# Redesigning a nanobody against an actinomycete HPt domain-containing protein, one design at a time

The target is an HPt domain-containing protein from Actinomycetes.

Target sequence: MTEQPVHDAVAALWERFRPLVSSRIETLERFAEGDPRLGAGEAARAAHNLAGALGSYGRHDGSRTARRIEQALRADTPLPEAWLRNEVARLRAEVQ

Starting nanobody, numbered sequentially along the chain: EVQLVESGGGLVQAGGSLRLSCVASGITISDNIMAWYRQPPGNERDWVATISAKRIFIADSVKGRFTVSRDNAKNTLYLQMNSLEPEDTATYYCWDRSNQIWGQGTLVTVSS

Predicted complex (target, then binder):
Amino acid sequence: MTEQPVHDAVAALWERFRPLVSSRIETLERFAEGDPRLGAGEAARAAHNLAGALGSYGRHDGSRTARRIEQALRADTPLPEAWLRNEVARLRAEVQ
Amino acid sequence: EVQLVESGGGLVQAGGSLRLSCVASGITISDNIMAWYRQPPGNERDWVATISAKRIFIADSVKGRFTVSRDNAKNTLYLQMNSLEPEDTATYYCWDRSNQIWGQGTLVTVSS
Repeated sequence: MTEQPVHDAVAALWERFRPLVSSRIETLERFAEGDPRLGAGEAARAAHNLAGALGSYGRHDGSRTARRIEQALRADTPLPEAWLRNEVARLRAEVQ
Repeated sequence: EVQLVESGGGLVQAGGSLRLSCVASGITISDNIMAWYRQPPGNERDWVATISAKRIFIADSVKGRFTVSRDNAKNTLYLQMNSLEPEDTATYYCWDRSNQIWGQGTLVTVSS
């Protein structure tokens, strides 16, 4: 069975990195709830890393959601808090 | 323009109480994450309390003595400070995370 080794390798890499992805989503969830121990810079770094990682593992919907979150955290414009909570929930759902 | 204005500071004896207010204008704060910080003389600004739409966080150093609340109809954030101690002496600032705006501060002095 030779035609699946690329899919198998990507799936194996995804499973190995899934705990890190989940931990970074948790960082965004805590920030969205107002956890005072988390600053916008730390949250933006988590979103940035998520966008890159999810894109590399073929999770393009999640990568796009993480990028939107990062852009909002780095922007000079107001951060709509309900929007952020909803986007983070979407991100969690998109990575399963 | 957008402003946060703190008031209610002053001189109080140890063991006393004060209620600080932070009135917002130019923005609505009802769903925003809002916080109180304080800067003791000669020290860095320290976090005191945070209120979001669903949660309240209080620094361990003031837990049980301070409470934070919000009156959305008045667009105002409050800090109720009870059992004040001299180490609570500081300039108190309100902060709106959503807009990244600080107030100008109100001085609280607690005498022994």

Every structure and every outcome below was computed, not measured at the bench, so whether any of these designs really binds is unknown.

## Phe57 to Leu with Arg97 to Val

Both substitutions removed a large side chain. Phe57, in CDR2, lay against the target's Glu33, Gly34, Asp35 and Pro36. Arg97, in CDR3, formed a salt bridge with the target's Glu81, hydrogen-bonded to the backbone of Phe31 and rested against that residue too.

This design ranked far lower than the start, which therefore remained the working design. The model did not settle on a reliable placement for either new residue, so there are no new contacts to interpret. A likely factor is that valine, being uncharged, cannot replace arginine's salt bridge to Glu81, but the two substitutions were not separated.

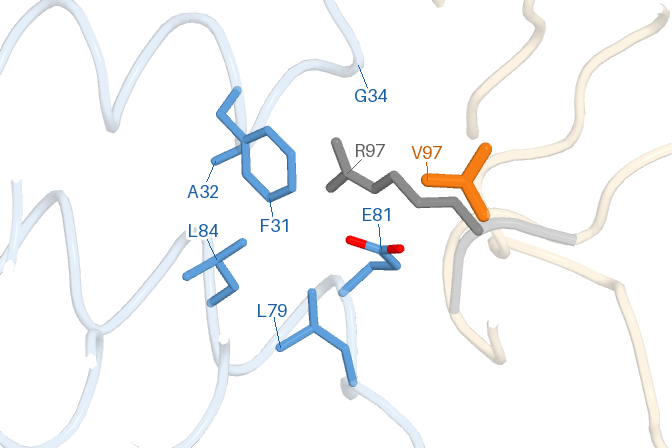
Arg97 to Val laid onto the earlier design's pose, with the old side chain in gray, the new one in orange and target residues, including Phe31 and Glu81, in blue. Throughout, dashed lines are the polar contacts of just the one model drawn; the text follows the consensus of the predictions, so the two can differ.

## Ser52 to Tyr, Arg55 to Gln and Arg97 to Tyr

Two of these positions are in CDR2. Ser52 hydrogen-bonded to the backbone of the target's Glu33, while Arg55 formed a salt bridge with the same residue. The third was Arg97 again, with its contacts to Phe31 and Glu81.

Computed binding went down by a large margin, and the working design was kept. Once more the predicted pose was too uncertain to show what the new side chains did. Glutamine and tyrosine are both neutral, so the design probably suffered from giving up two positive charges that had faced target glutamates.

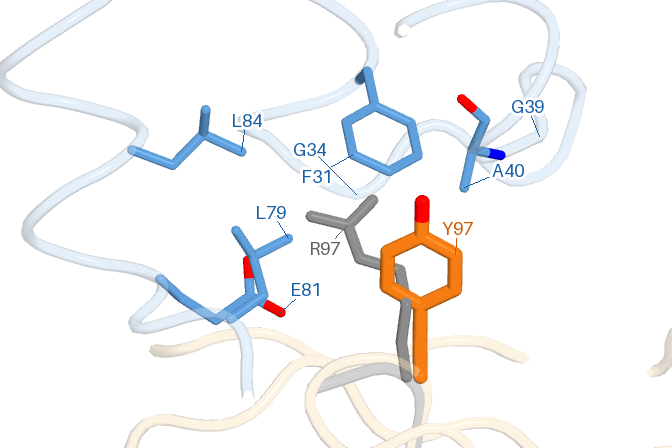
Arg97 to Tyr laid onto the earlier design's pose, near the target's Phe31, Leu79 and Glu81.

## Ser52 to Ile with Phe57 to Val

Here both changes were in CDR2. Ser52 supplied the hydrogen bond to Glu33's backbone, and Phe57 covered the stretch from Glu33 to Pro36 on the target.

The pair was predicted to be strongly harmful, so neither substitution was carried forward. No trustworthy arrangement emerged for Ile52 or Val57. One plausible reason is that isoleucine's side chain cannot form the hydrogen bond that serine made, though the loss of the aromatic ring at 57 may have mattered just as much.

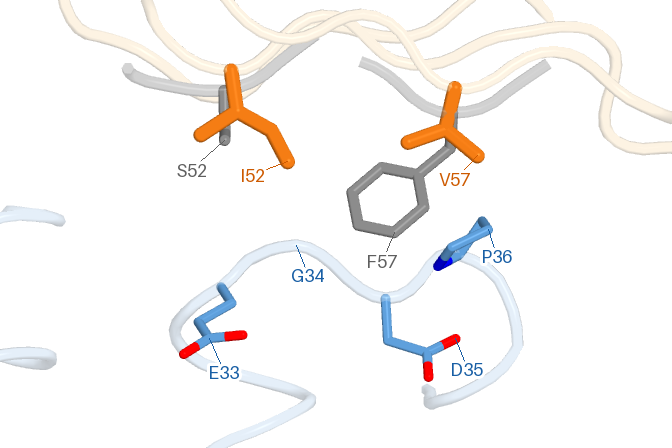
Ser52 to Ile and Phe57 to Val, shown with the target's Glu33, Gly34, Asp35 and Pro36.

## Phe57 to Tyr with Asn99 to Tyr

Phe57 came up again, this time exchanged for another aromatic residue. Asn99, in CDR3, sat against the target's Pro78.

This design ranked higher than the start and became the working design. Tyr57 still lay against Gly34, Asp35 and Pro36, and it now hydrogen-bonded to the backbone of Glu33. Tyr99 kept the contact with Pro78. Nearby, the binder's Ser98 gained a side-chain hydrogen bond to the backbone of Leu79 but no longer pressed against Glu81. Tyrosine offers a ring plus a polar hydroxyl, which may be why it suited position 57; how much Tyr99 contributed cannot be told from this pair.

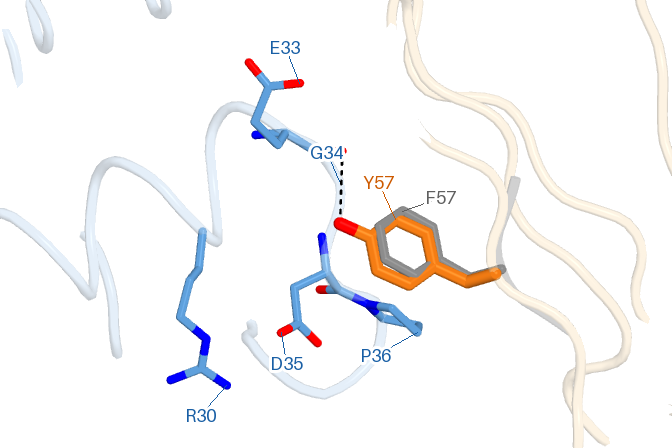
Phe57 to Tyr, beside the target's Glu33, Gly34, Asp35 and Pro36.

## Arg97 to Lys with Tyr99 to Thr

Both residues are in CDR3. Arg97 held Glu81 and Phe31 on the target, and the recently introduced Tyr99 covered Pro78.

The result ranked far lower, leaving the working design unchanged. The model gave no dependable pose for the new residues. Lysine keeps the positive charge, so charge alone may not be enough at position 97. Threonine is also much smaller than tyrosine, and the drop cannot be assigned to one change or the other.

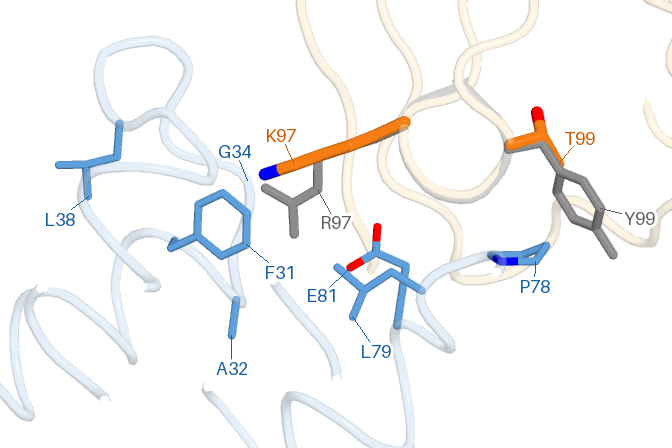
Arg97 to Lys and Tyr99 to Thr laid onto the earlier design's pose, near the target's Phe31, Pro78 and Glu81.

## Ile33 to Leu with Tyr99 to Leu

Ile33, in CDR1, rested against the target's Gly34 and Glu81. Tyr99 was again the residue next to Pro78.

Computed binding went down, though less drastically than in the previous design, and the substitutions were dropped. Leu33 still touched Gly34 and Glu81, and Leu99 still touched Pro78. What disappeared was the hydrogen bond from the binder's Tyr57 to the backbone of Glu33. That loss may account for part of the decline, but the contacts do not show which leucine caused it.

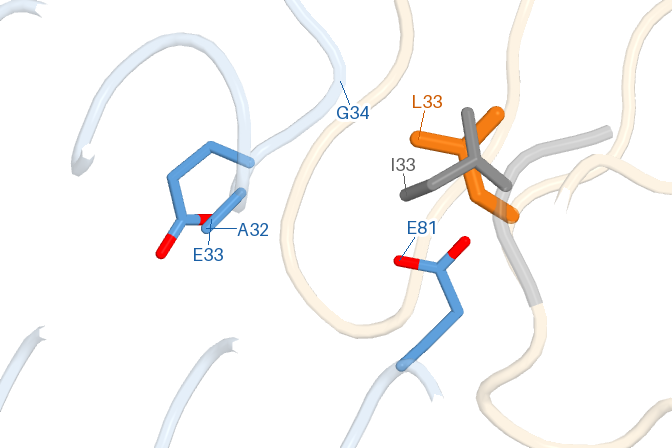
Ile33 to Leu, with the target's Gly34 and Glu81 among the residues drawn.

## Ala53 to Tyr with Arg97 to Tyr

Ala53, in CDR2, made only marginal contact with the target's Arg85. Arg97 still had its salt bridge to Glu81 and its contacts with Phe31.

This combination was predicted to be very harmful, and the working design stood. This time the pose could be read. Tyr53 lay against Arg85, and Tyr97 kept a hydrogen bond to the backbone of Phe31 while touching Phe31, Leu79 and Glu81. Ile33's backbone also gained a hydrogen bond to Glu81, but Tyr57 lost its bond to Glu33's backbone. The neutral tyrosine at 97 could not keep the salt bridge, which probably outweighed the added contact area.

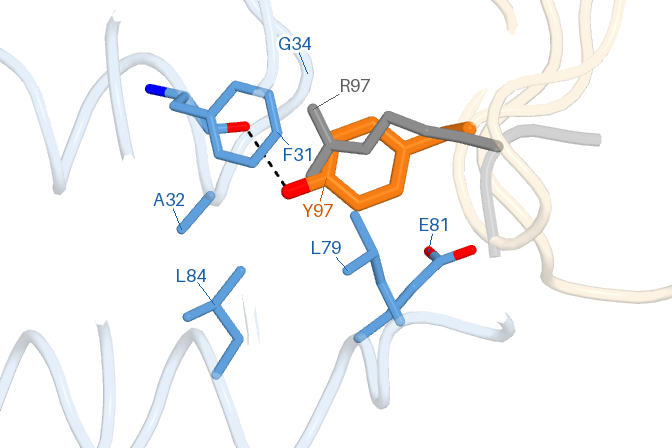
Arg97 to Tyr, near the target's Phe31, Leu79 and Glu81.

## Lys54 to Arg with Tyr57 to Val

Lys54, in CDR2, had no lasting contact with the target. Tyr57 hydrogen-bonded to Glu33's backbone and covered Gly34, Asp35 and Pro36.

The design ranked far lower, so both residues reverted. Arg54 did form a salt bridge with the target's Glu33, although it also came close to the like-charged Arg85. Val57 made no steady contact at all. Valine has neither a ring nor a hydroxyl, and that loss is the more likely source of the damage.

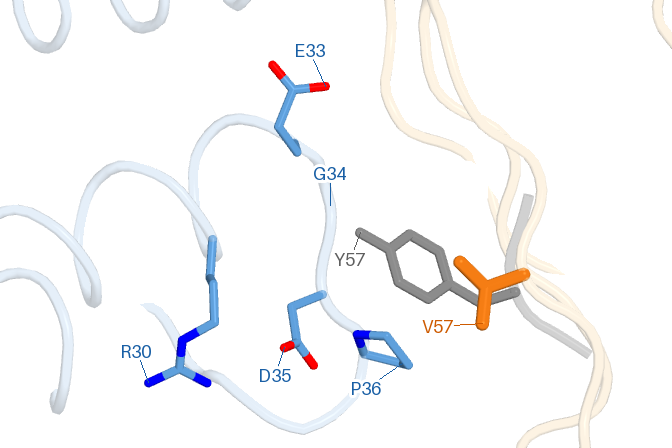
Tyr57 to Val, shown with the target's Glu33, Gly34, Asp35 and Pro36.

## Asn32 to Leu, Ile33 to Val and Lys54 to Arg

Asn32, in CDR1, only grazed the target's Glu81, while its neighbour Ile33 rested against Gly34 and Glu81. Lys54 was again the residue without a steady partner.

Together the three substitutions were predicted to be helpful, and this became the working design. Leu32 made the same slight contact as before, and Val33 kept both of its neighbours. Arg54 formed a salt bridge with Glu33, while Ser98 lost its hydrogen bond to Glu81. The new charge pairing is the most visible gain, so it may explain the improvement, but no design tested it alone.

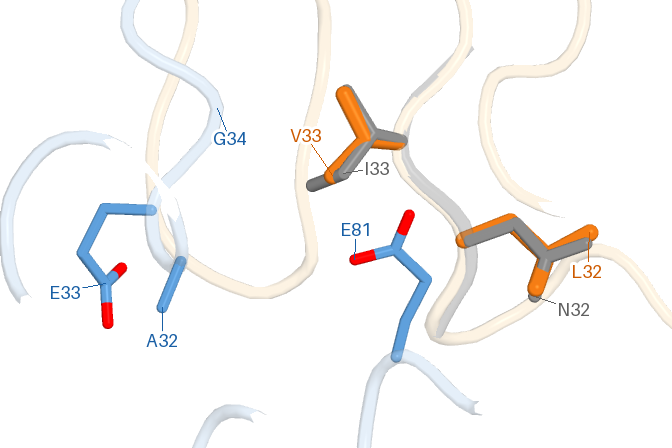
Asn32 to Leu and Ile33 to Val, near the target's Gly34 and Glu81.

## Thr50 to Arg with Ser52 to Arg

Two arginines were placed in CDR2. Thr50 had touched the target's Gly34 and Pro36 only lightly, and Ser52 still held the backbone of Glu33.

Computed binding fell steeply, and the working design was retained. Arg50 hydrogen-bonded to Gly34's backbone and lay against Gly34 and Pro36. Arg52 formed a salt bridge with Glu33 but sat close to the target's Arg85. Meanwhile Arg54 lost its own salt bridge to Glu33, and Tyr57 lost its hydrogen bond there. Crowding positive charge around a single glutamate, with an arginine nearby, probably cost more than it gained.

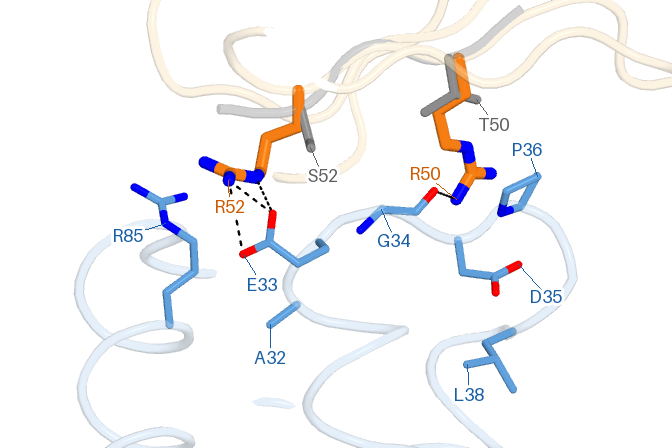
Thr50 to Arg and Ser52 to Arg, near the target's Glu33, Gly34, Pro36 and Arg85.

## Val33 to Thr, Ser98 to Tyr and Tyr99 to Asn

Val33 touched Gly34 and Glu81. Ser98 bonded to the target's Leu79 through both its backbone and its side chain, and Tyr99 covered Pro78.

This design ranked far lower and was set aside, despite many new contacts. Thr33 hydrogen-bonded to Glu81. Tyr98 reached the backbones of Phe31 and Gly34 and touched Phe31, Leu79, Glu81 and Leu84. Asn99, however, only brushed Pro78, and Arg97 exchanged its salt bridge to Glu81 and its bond to Phe31 for bonds to the backbones of Gly34 and Asp35. Tyrosine is far bulkier than serine, so it may have displaced Arg97.

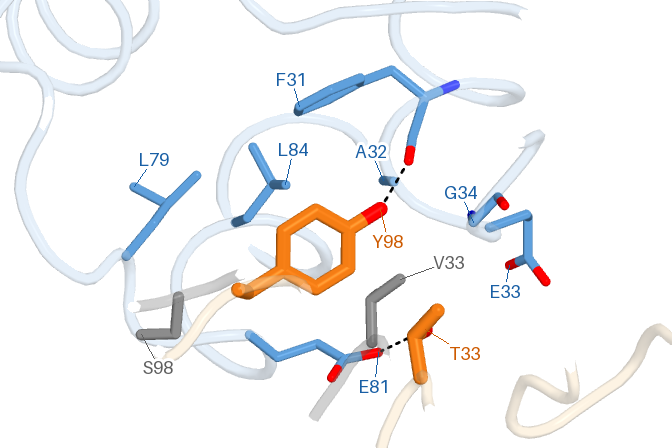
Val33 to Thr and Ser98 to Tyr, near the target's Phe31, Gly34, Leu79 and Glu81.

## Leu32 to His with Ser98 to Ile

Leu32 made its usual slight contact with Glu81, and Ser98 again supplied two kinds of hydrogen bond to Leu79.

The pair ranked lower, and the working design did not change. His32 behaved much as Leu32 had. Ile98 lay against Pro78 and Glu81 but made neither bond to Leu79, and Asp31's backbone lost its hydrogen bond to the target's Arg85. Isoleucine's side chain cannot hydrogen-bond, which fits part of that loss.

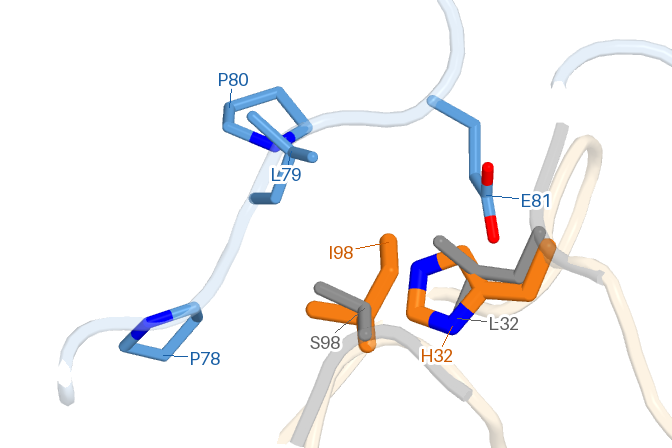
Leu32 to His and Ser98 to Ile, near the target's Pro78, Leu79 and Glu81.

## Ala53 to Val with Tyr99 to His

Ala53 still had only a faint contact with Arg85, and Tyr99 rested against Pro78.

These substitutions were predicted to be harmless: the ranking stayed about level, and with no gain to justify a change, the working design was kept. Val53 touched Arg85 more firmly, and His99 remained against Pro78. Histidine is also aromatic, which may be why it served about as well here.

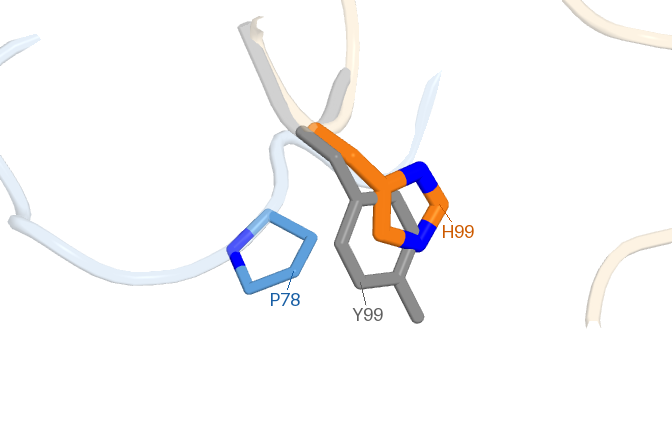
Tyr99 to His, beside the target's Pro78.

## Leu32 to Met with Ser52 to Lys

Leu32 was the lightly placed CDR1 residue, and Ser52 the one bonded to Glu33's backbone.

The design was predicted to be severely harmful and went no further. Met32 changed little locally. Lys52 lay against Glu33 without serine's hydrogen bond. The salt bridge to Glu33 passed from Arg54 to Arg55, and Asp31's backbone bond to Arg85 was lost. A third positive residue beside Glu33 may have disturbed the existing pairing.

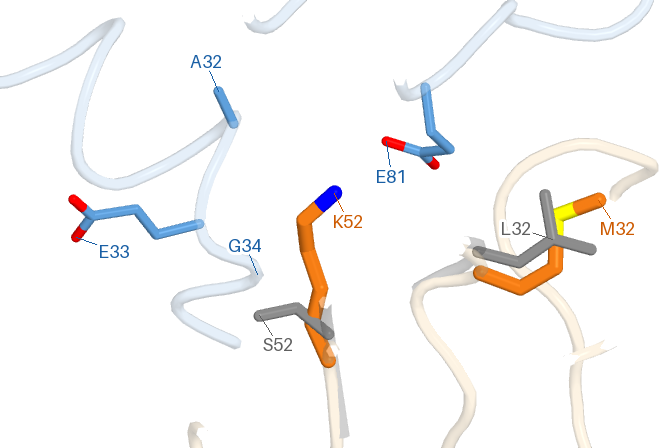
Leu32 to Met and Ser52 to Lys, near the target's Glu33, Gly34 and Glu81.

## Asp31 to Arg, Ala53 to Leu and Arg97 to His

Asp31, in CDR1, formed a salt bridge with the target's Arg85 and a backbone hydrogen bond to it. Ala53 barely met that same arginine, and Arg97 held Glu81 and Phe31.

Computed binding dropped sharply, and the working design remained in place. The new residues could not be positioned with any confidence. Arginine at 31 would set like charge against Arg85, a probable penalty, although the change at 97 may have contributed as well.

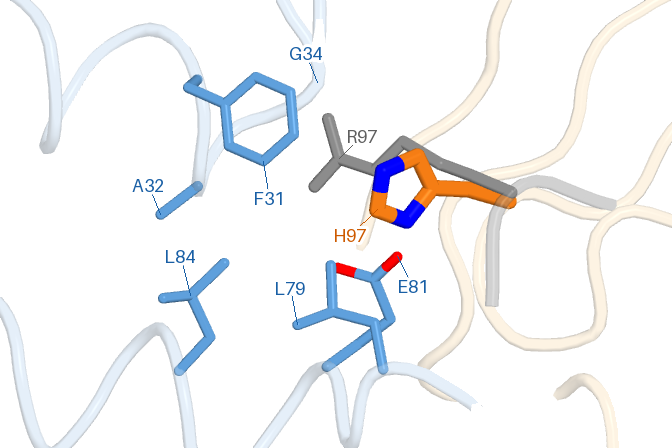
Arg97 to His laid onto the earlier design's pose, near the target's Phe31, Leu79 and Glu81.

## Asp31 to Leu with Arg97 to Tyr

The same two charged anchors were replaced, Asp31 opposite Arg85 and Arg97 opposite Glu81.

This design also ranked far lower and was not adopted. Its pose was too unsure to give new contacts. Leucine and tyrosine are both neutral, so neither salt bridge could have survived, which is a reasonable explanation for the fall.

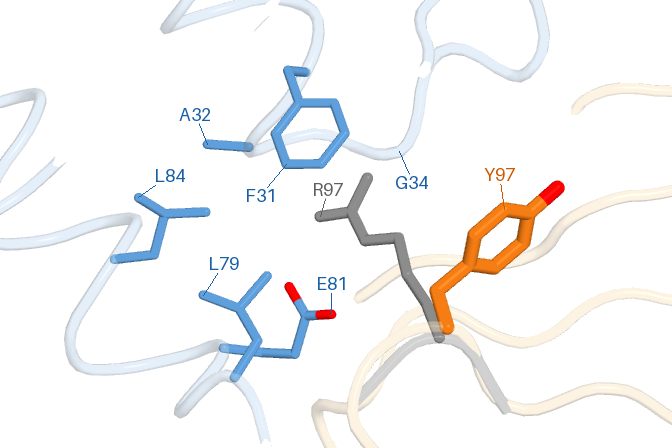
Arg97 to Tyr laid onto the earlier design's pose, near the target's Phe31, Leu79 and Glu81.

## The best design overall

The best design was the one that added Leu32, Val33 and Arg54 to the earlier Tyr57 and Tyr99. It ranked far higher than the starting nanobody, and its interface was predicted with confidence.

Final nanobody sequence: EVQLVESGGGLVQAGGSLRLSCVASGITISDLVMAWYRQPPGNERDWVATISARRIYIADSVKGRFTVSRDNAKNTLYLQMNSLEPEDTATYYCWDRSYQIWGQGTLVTVSS

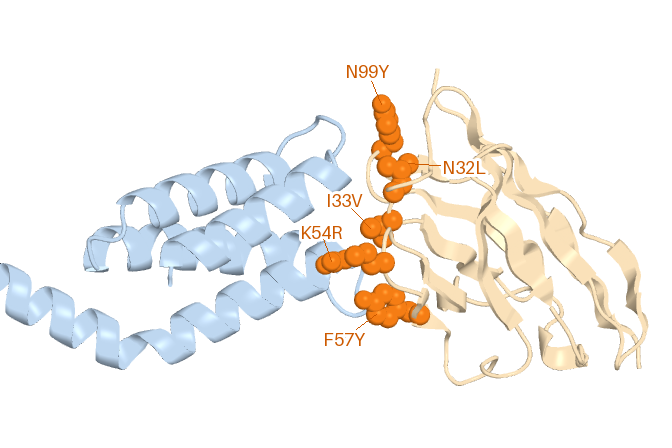
The whole final complex, with the target in pale blue, the binder in pale orange and the side chains that differ from the start as orange spheres.

## What this target wants from a binder

The predictions favor matching the target's charges. Arginine at binder position 97, facing Glu81 and Phe31, looked hardest to replace: designs with valine, tyrosine, lysine or histidine there all ranked far lower, though always alongside other changes. Aspartate at 31 suits the target's Arg85, and both designs that replaced it also altered Arg97, so its own weight is uncertain. Arginine at 54 can pair with Glu33, but it did not rescue the design that had valine at 57.

Position 57 favors an aromatic side chain over Gly34, Asp35 and Pro36, with tyrosine the best supported; leucine and valine appeared only in designs that fell far behind. Position 52 favors a small serine bonded to Glu33's backbone, and larger replacements, whether greasy or positively charged, are best avoided. Serine also looks preferable at 98, beside Leu79.

At 99, an aromatic residue against Pro78 is a sensible choice, with tyrosine and histidine about equal. Position 33 accepts a compact greasy residue such as valine, while 32 and 53 touch the target too lightly to offer a clear lesson. Above all, the predictions favor keeping established charge pairs and hydrogen bonds over adding bulk or extra positive charge, since several designs gained contacts and still ranked far lower.